Student: The target is a STAS domain-containing protein from the Bacteroidota/Chlorobiota group.

Target sequence: MMVSHQNAKAASIQLGTNVLGGADAVEFSTLVRELGDKGVTTLVIDMSNVQIMNSSGLGMLVASLSTMRKFGGTVKFAAVPEKVQTLLTMTHLNSVFQMYPTTQEALDSQ

Starting minibinder: PSEEEILIVNLIIDIADALEESGDSPEEIKEELKEIIDIQLDSIKKSGDSDEELIELLEKMLKILNSDDDNYIDKFKDLIN

The predicted pose of the binder on its target:
């Protein structure tokens, strides 16, 4: 996972190729909380490298929205692959997240 | 149960686990799961292709969450076994 700050209130996390939960979910949850503690209120999840995601991986992303809401912020998705879009549609969660073609577009949508 | 039903139940369980790991209380987790299920129900009903079995499943999950039952995860698993 790679973190990039646009400014004090906006950051992005670029996910790896396999988003399967487990130990990665703990690390991801800790990172999201740390960003919120630092004053980040717009978090963009960049999925441009994602090849494989399961329900456990999606679950950790949904939980990150709850975490960011506690800090008065939100989570946006960028570069969502077709397979992940299908997973969101099949589970009827596609309307929960604002999605953008690129991380910069998601960051600019503030 | 259908493949879609199994996927949705397992996803809701996985979301509950992730919320617990992030530090949410049991009460917060239940409320967040209800909100997610309400969004899913609204999406299905707006699609114009009402899946009666999926709607029934999600409504059962809401009833379980609205009870004072602490073992709702086990009851969710029973829905697909």
């Amino acid at each position: 996972m790679m973190v990039s700050h646009q400014n004090a209130k906006a950051a992005s996390i670029q996910l790896g190729t396999n988003v399967l939960g487990g130990a990665d979910a703990v690390e991801f949850s800790t990172l999201v909380r740390e960003l919120g503690d630092k004053g980040v209120t717009t978090l963009v999840i960049d999925m441009s490298n994602v090849q494989i995601m399961n329900s456990s991986g999606l679950g950790m992303l949904v939980a990150s929205l709850s975490t960011m809401r506690k800090f008065g912020g939100t989570v946006k998705f960028a570069a969502v692959p077709e397979k992940v879009q299908t997973l969101l549609t099949m589970t009827h969660l596609n309307s929960v997240f604002q999605m953008y073609p690129t991380t910069q577009e998601a960051l600019d949508s503030q | 149960p259908s493949e879609e039903e199994i996927l949705i139940v397992n996803l809701i369980i996985d979301i509950a686990d992730a919320l617990e790991e992030s530090g949410d209380s049991p009460e917060e987790i239940k409320e967040e799961l209800k909100e997610i299920i309400d969004i899913q129900l609204d999406s299905i009903k707006k699609s114009g292709d009402s899946d009666e079995e999926l709607i029934e499943l999600l409504e059962k999950m809401l009833k379980i969450l609205n009870s004072d039952d602490d073992n709702y995860i086990d009851k969710f698993k029973d829905l697909i076994n």

Tutor: Everything said here about structures and binding comes from computational prediction rather than measurement.

Student: What happens in the first trial, with p.Leu11Arg/p.Ala18Glu in the binder?

Tutor: The pair is predicted to be severely damaging. In the binder's first helix, Leu11 rests against target Ser55, Leu58, Thr91 and Leu93, while Ala18 grazes target Gly59, Met60 and Ala63. Afterwards, the binder cannot be placed reliably. Charges probably suit these largely nonpolar surroundings poorly, though neither swap can be blamed alone.

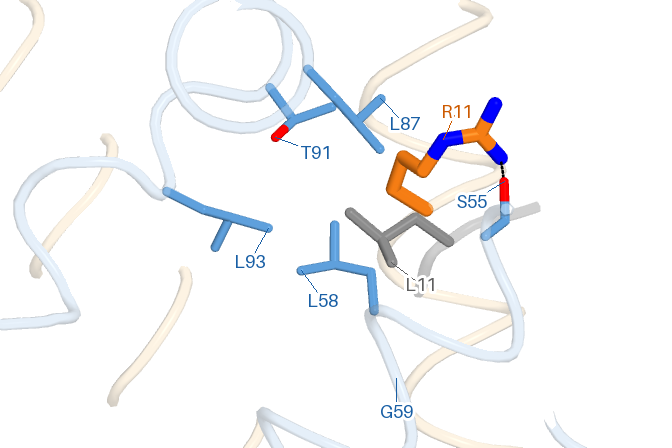
The p.Leu11Arg swap near target Leu58, Thr91 and Leu93, with the old side chain gray, the new one orange and target residues blue. The close-ups each come from a single predicted structure, whose polar contacts are dashed; the text goes by what most predictions agree on, which may be fewer bonds.

Student: How does p.Ile15Trp fare?

Tutor: It is predicted to bind much more weakly than the start. Binder Ile15, in the first helix, lies against target Gly59 and Val62. Tryptophan also reaches target Ala63, but binder Leu11 loses target Leu93, and binder Ser43 loses its hydrogen bond to target His92. The large ring may prop the surfaces apart.

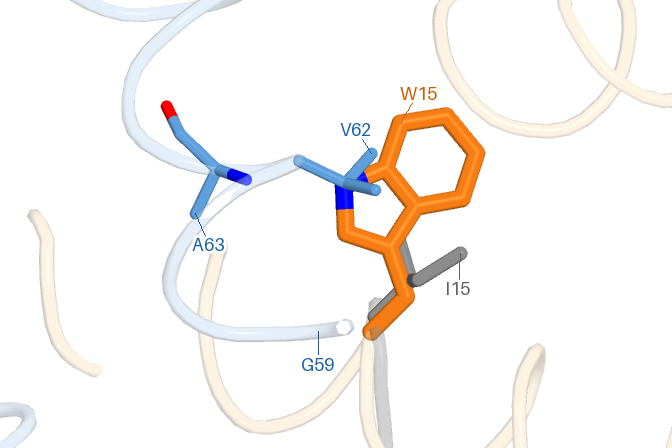
The p.Ile15Trp swap beside target Gly59, Val62 and Ala63.

Student: And p.Asp14Thr, one position earlier?

Tutor: A weaker binder is expected. Binder Asp14 hydrogen-bonds to target Ser55 and the backbone of Ser56, whereas threonine only leans on Ser56. Binder Leu11 and Ser43 suffer the same losses as in the previous trial. Giving up the bonds to both target serines plausibly explains the cost.

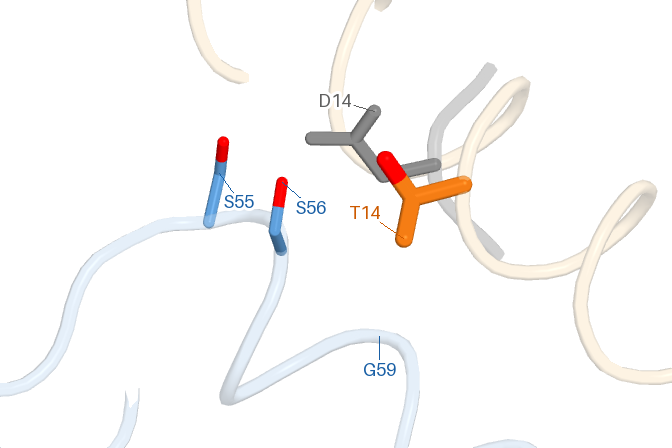
The p.Asp14Thr swap with target Ser55, Ser56 and Gly59.

Student: What does p.Asn10Asp do?

Tutor: It is predicted to be advantageous, and gives the best design so far. Both asparagine and aspartate at this first-helix position only brush target Ser55. The swap adds negative charge with little change in shape, but the contacts do not explain the gain.

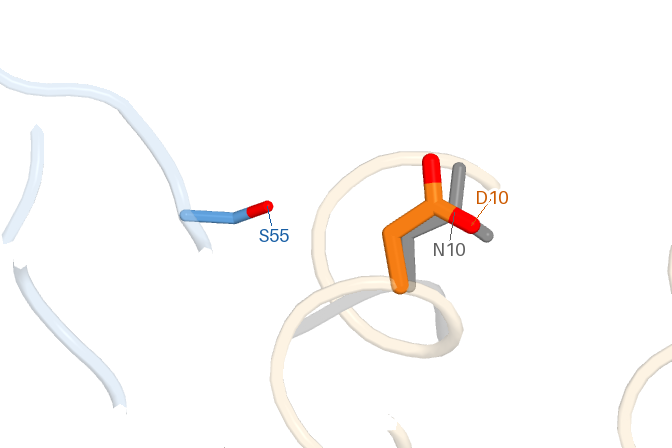
The p.Asn10Asp swap next to target Ser55.

Student: With Asp10 carried forward, what about p.Leu7Arg?

Tutor: That design is predicted to bind more weakly. Leu7, early in the binder's first helix, nestles against target Leu87, Met90 and Thr91, and arginine keeps only Met90. Binder Glu32 and Ile36 gain contacts, but Asp14 and Ser43 each lose a hydrogen bond. This greasy patch seems to prefer a compact hydrocarbon to a long, charged chain.

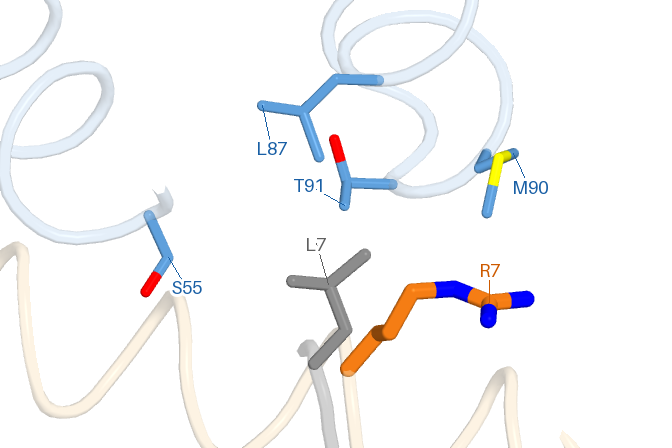
The p.Leu7Arg swap among target Ser55, Leu87, Met90 and Thr91.

Student: How does p.Ile15Ser compare with the best design so far?

Tutor: It is predicted to be tolerated, with no real change, and is not kept. Serine only skims target Gly59, Val62 and Ala63, where isoleucine sits firmly against the first two. Among other shifts, binder Asp24 gains a salt bridge to target Arg33, which may compensate. Position 15 apparently accepts shrinking more readily than a bulky ring.

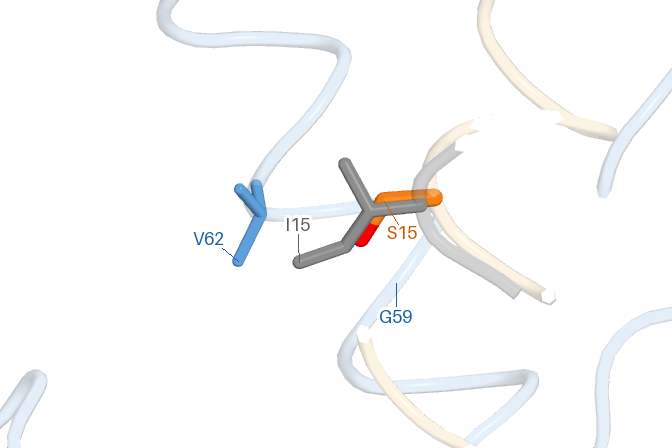
The p.Ile15Ser swap facing target Gly59 and Val62.

Student: What comes of p.Ile44Ala, in the binder's second helix?

Tutor: This is expected to be a stronger binder, and becomes the best design so far. Isoleucine presses against target His92, which alanine hardly reaches, and binder Glu32 loses its hydrogen bond to target Ser66. Those losses offer no clear reason for the improvement.

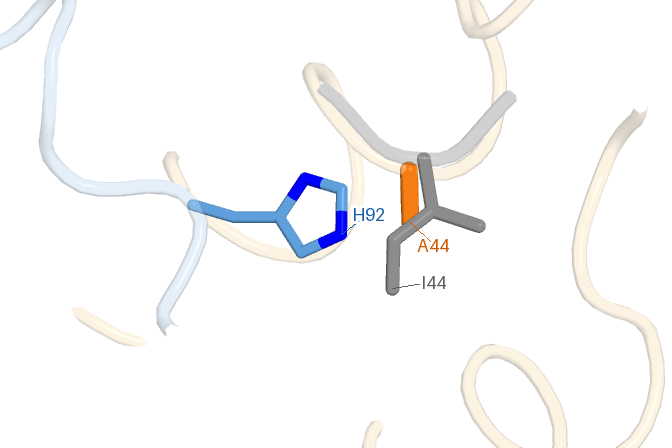
The p.Ile44Ala swap beside target His92.

Student: Building on Asp10 and Ala44, what about p.Leu11Tyr/p.Ser22Glu?

Tutor: Far weaker binding is predicted. Binder Tyr11 gives up leucine's contact with target Thr91 and spreads onto Gly59, Val62 and Leu93. At the end of the first helix, Glu22 hydrogen-bonds to target Ser29, replacing serine's backbone bond to target Arg33. The binder shifts, and its Leu7 leaves target Leu87 and Met90. Tyrosine may be too large here, but the two swaps are not separated.

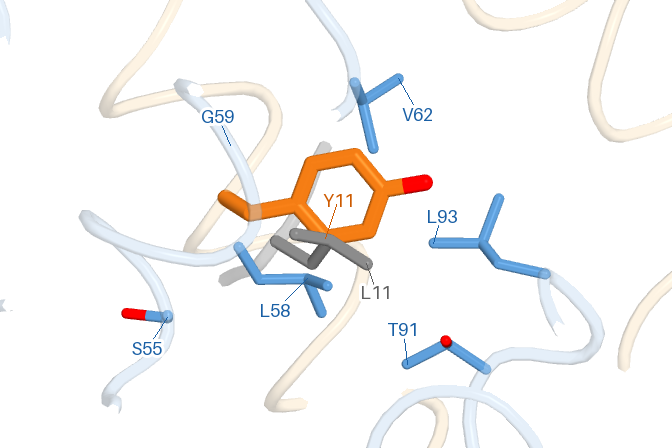
The p.Leu11Tyr swap amid target Leu58, Gly59, Val62, Thr91 and Leu93.

Student: What is the outcome for p.Leu19Ile?

Tutor: It is predicted to be highly damaging. Both side chains meet target Ala63 from the first helix, and binder Asp14 even gains a hydrogen bond to target Ser56, so the contacts leave this unexplained. Isoleucine branches closer to the backbone, which might fit this helical site badly.

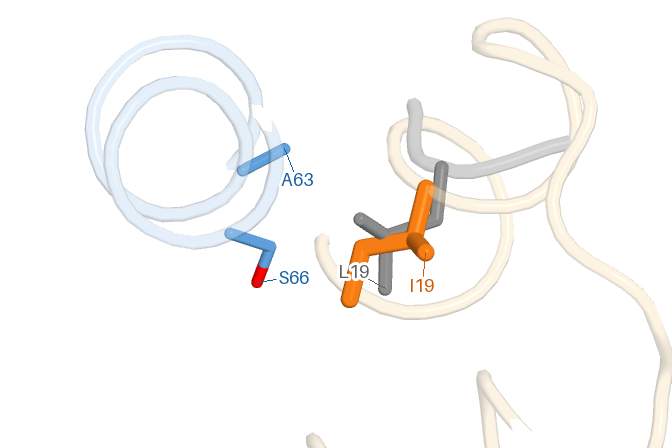
The p.Leu19Ile swap near target Ala63 and Ser66.

Student: And p.Ile39Gln?

Tutor: The result is expected to be a much weaker binder. Ile39, in the binder's second helix, touches target Val96. Glutamine does too, and binder Ala44 settles against target His92. The likely trouble is chemical, since a polar amide is a poor partner for valine's methyl groups.

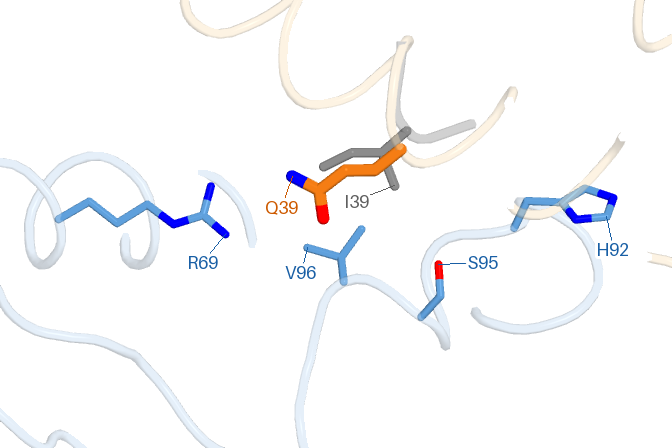
The p.Ile39Gln swap with target Arg69, His92, Ser95 and Val96.

Student: What does p.Leu11Gln do by itself?

Tutor: It is predicted to be very damaging. Leucine fits against target Ser55, Leu58 and Thr91, while glutamine makes only glancing contact with Ser55, Leu58 and Leu93. Despite gains elsewhere, binder Asp14 loses its bond to the backbone of target Ser56, and binder Ile15 leaves target Gly59. This lone swap suggests that position 11 needs hydrophobic character.

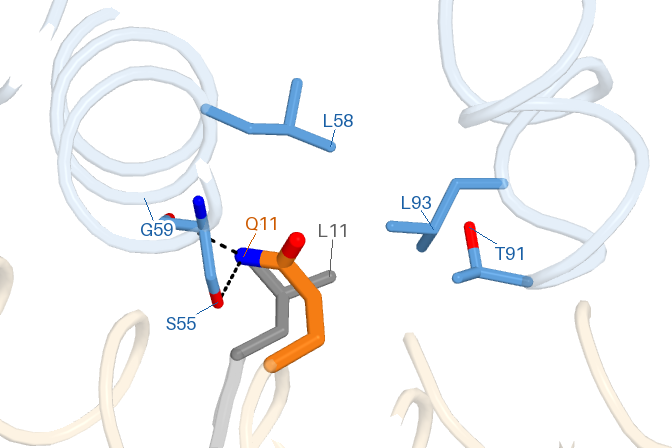
The p.Leu11Gln swap among target Ser55, Leu58, Thr91 and Leu93.

Student: How about p.Asp14Ser/p.Glu32Phe?

Tutor: The design is predicted to bind more tightly, so both swaps join the best design so far. Binder Ser14 hydrogen-bonds to target Ser56 but lacks aspartate's hold on Ser55. In the second helix, position 32 trades a salt bridge with target Lys70 for a ring lying against target Val62 and Ser66. Covering that surface may be worth more than the ion pair, though neither swap can take the credit alone.

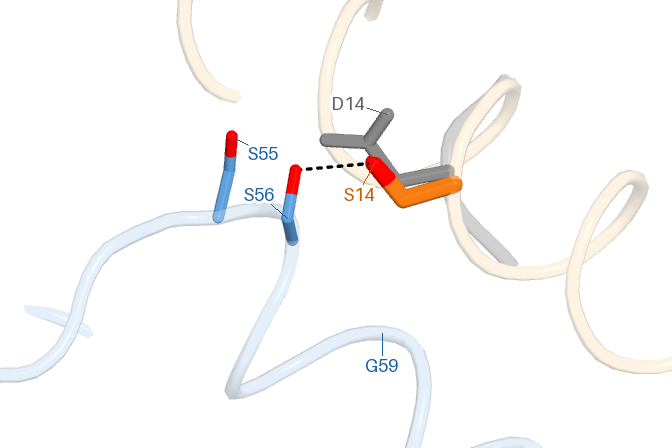
The p.Asp14Ser swap beside target Ser55, Ser56 and Gly59.

Student: From there, what follows from p.Leu11Ser/p.Ser14Asp?

Tutor: Binding is predicted to weaken. The restored binder Asp14 hydrogen-bonds to target Ser55 and Ser56, and a few contacts form elsewhere. However, binder Ser11 scarcely reaches the target, whereas leucine sits snugly against its Leu58, Thr91 and Leu93. The extra polar bonds apparently cannot make up for that lost packing.

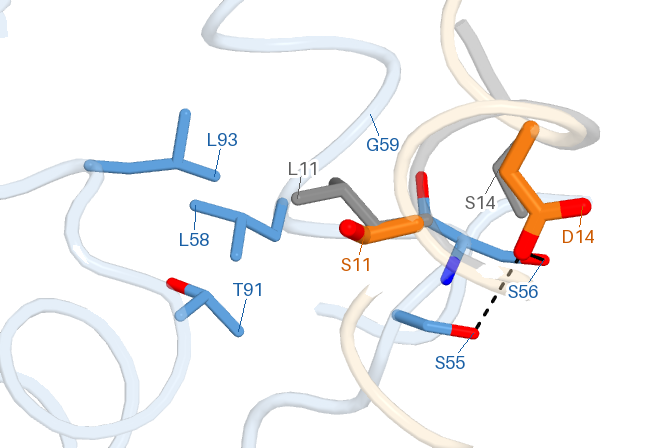
The p.Leu11Ser/p.Ser14Asp swaps with target Ser55, Ser56, Leu58, Thr91 and Leu93.

Student: What about p.Gln40Met/p.Lys77Arg?

Tutor: The pair is predicted to be tolerated, without benefit, and is left behind. Binder Gln40, in the second helix, hydrogen-bonds to the backbone of target Thr91 and lies along His92 and Leu93. Methionine keeps the packing without the bond, suggesting that the bond is dispensable. Position 77, in the binder's fourth helix, makes no lasting target contact with either side chain.

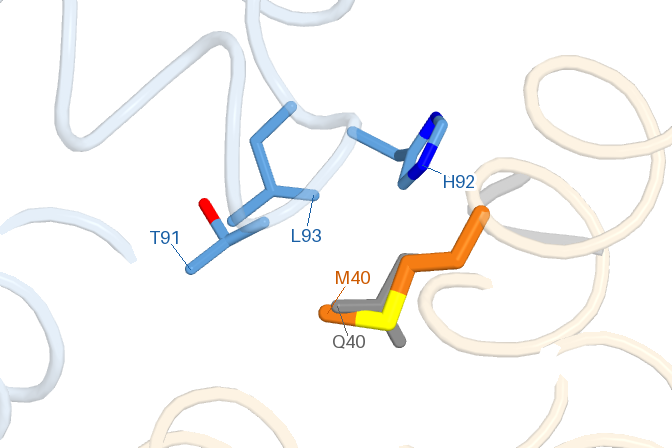
The p.Gln40Met swap near target Thr91, His92 and Leu93.

Student: And the combination p.Gln40Met/p.Ala44Val?

Tutor: Predicted binding is about the same, so neither is adopted. Binder Met40 contacts target Thr91, His92 and Leu93, again without glutamine's hydrogen bond. Binder Val44 meets target His92 more fully than alanine does, with no evident reward.

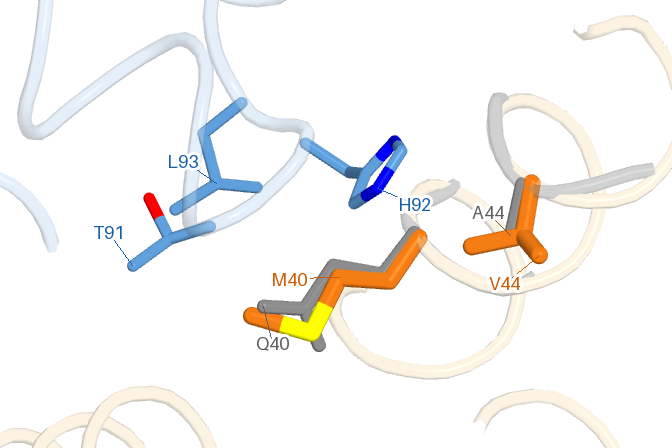
The p.Gln40Met/p.Ala44Val swaps alongside target Thr91, His92 and Leu93.

Student: How does p.Glu21Gln/p.Ala44Leu turn out?

Tutor: It is expected to bind about as well as the best design so far, which stays in place. Glutamate and glutamine at position 21, in the first helix, both just graze target Ala25 and Val26. Binder Leu44 makes fuller contact with target His92 than alanine does, so small size alone seems unlikely to explain alanine's earlier advantage.

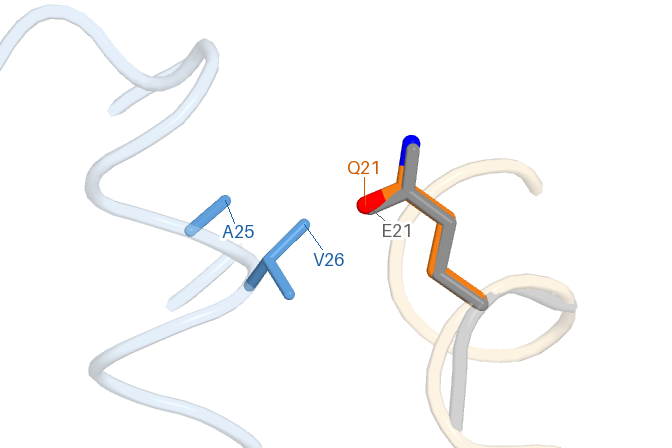
The p.Glu21Gln swap next to target Ala25 and Val26.

Student: What is the effect of p.Ile37Val?

Tutor: The swap is predicted to be neutral and is not retained. Neither residue at this second-helix position engages the target consistently, which is probably why trimming one carbon matters little.

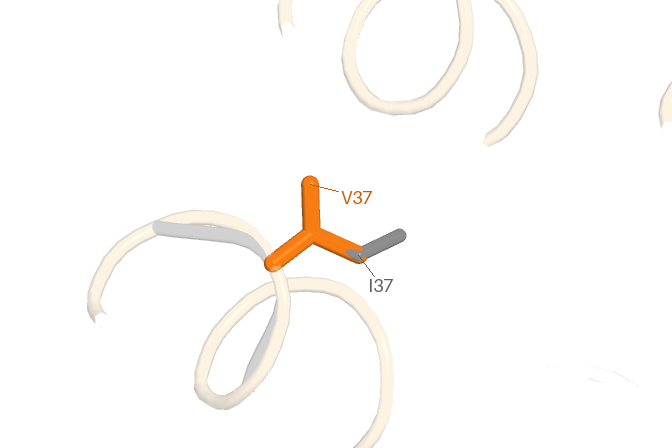
The p.Ile37Val swap, with no target residue near enough to draw.

Student: And p.Gln40Met/p.Asp49His?

Tutor: These are predicted to be tolerated, leaving the best design so far unchanged. Binder Met40 stays against target His92 and Leu93 but lacks the bond to Thr91. Position 49, in a binder loop, has no persistent target contact before or after. Binder Glu4 gains a hydrogen bond to target His92, without apparent net benefit.

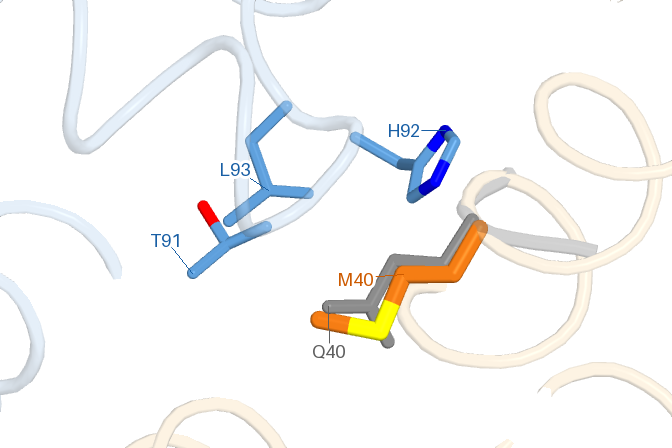
The p.Gln40Met swap with target Thr91, His92 and Leu93.

Student: Which design is best overall?

Tutor: The one carrying p.Asn10Asp/p.Asp14Ser/p.Glu32Phe/p.Ile44Ala. It is predicted to bind far more tightly than the start, and its interface is modelled with confidence.

Final sequence: PSEEEILIVDLIISIADALEESGDSPEEIKEFLKEIIDIQLDSAKKSGDSDEELIELLEKMLKILNSDDDNYIDKFKDLIN

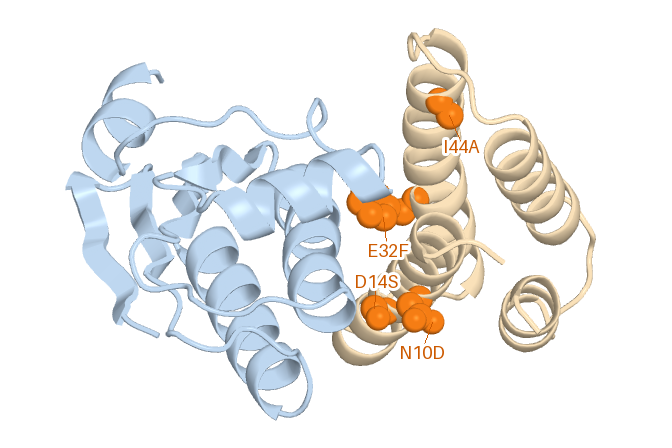
The whole final complex, with the target pale blue, the binder pale orange and side chains that differ from the start as orange spheres.

Student: So what does this target want from a binder?

Tutor: The predictions favor a closely fitted hydrophobic face built from two helices. On the first, they favor leucine at 7 against target Leu87, Met90 and Thr91, at 11 against target Leu58, Thr91 and Leu93, and at 19 against target Ala63. On the second, they favor isoleucine at 39 against target Val96. Binder Phe32, over target Val62 and Ser66, is favored together with binder Ser14, which hydrogen-bonds to target Ser56.

Around that face, binder Asp24 and Glu28 pair with target Lys70, and binder Glu35 with target Arg69, though no trial varies them. Binder Asp10 and Ala44 help for unclear reasons. There is some freedom too, since position 40 accepts methionine, 15 accepts serine, and 44 accepts valine or leucine in the combinations tried.

The predictions argue against arginine at binder position 7, polar, charged or oversized residues at 11, threonine at 14, tryptophan at 15, isoleucine at 19 and glutamine at 39. Overall, they favor preserving the shape and nonpolar character of the central side chains over simply adding contacts.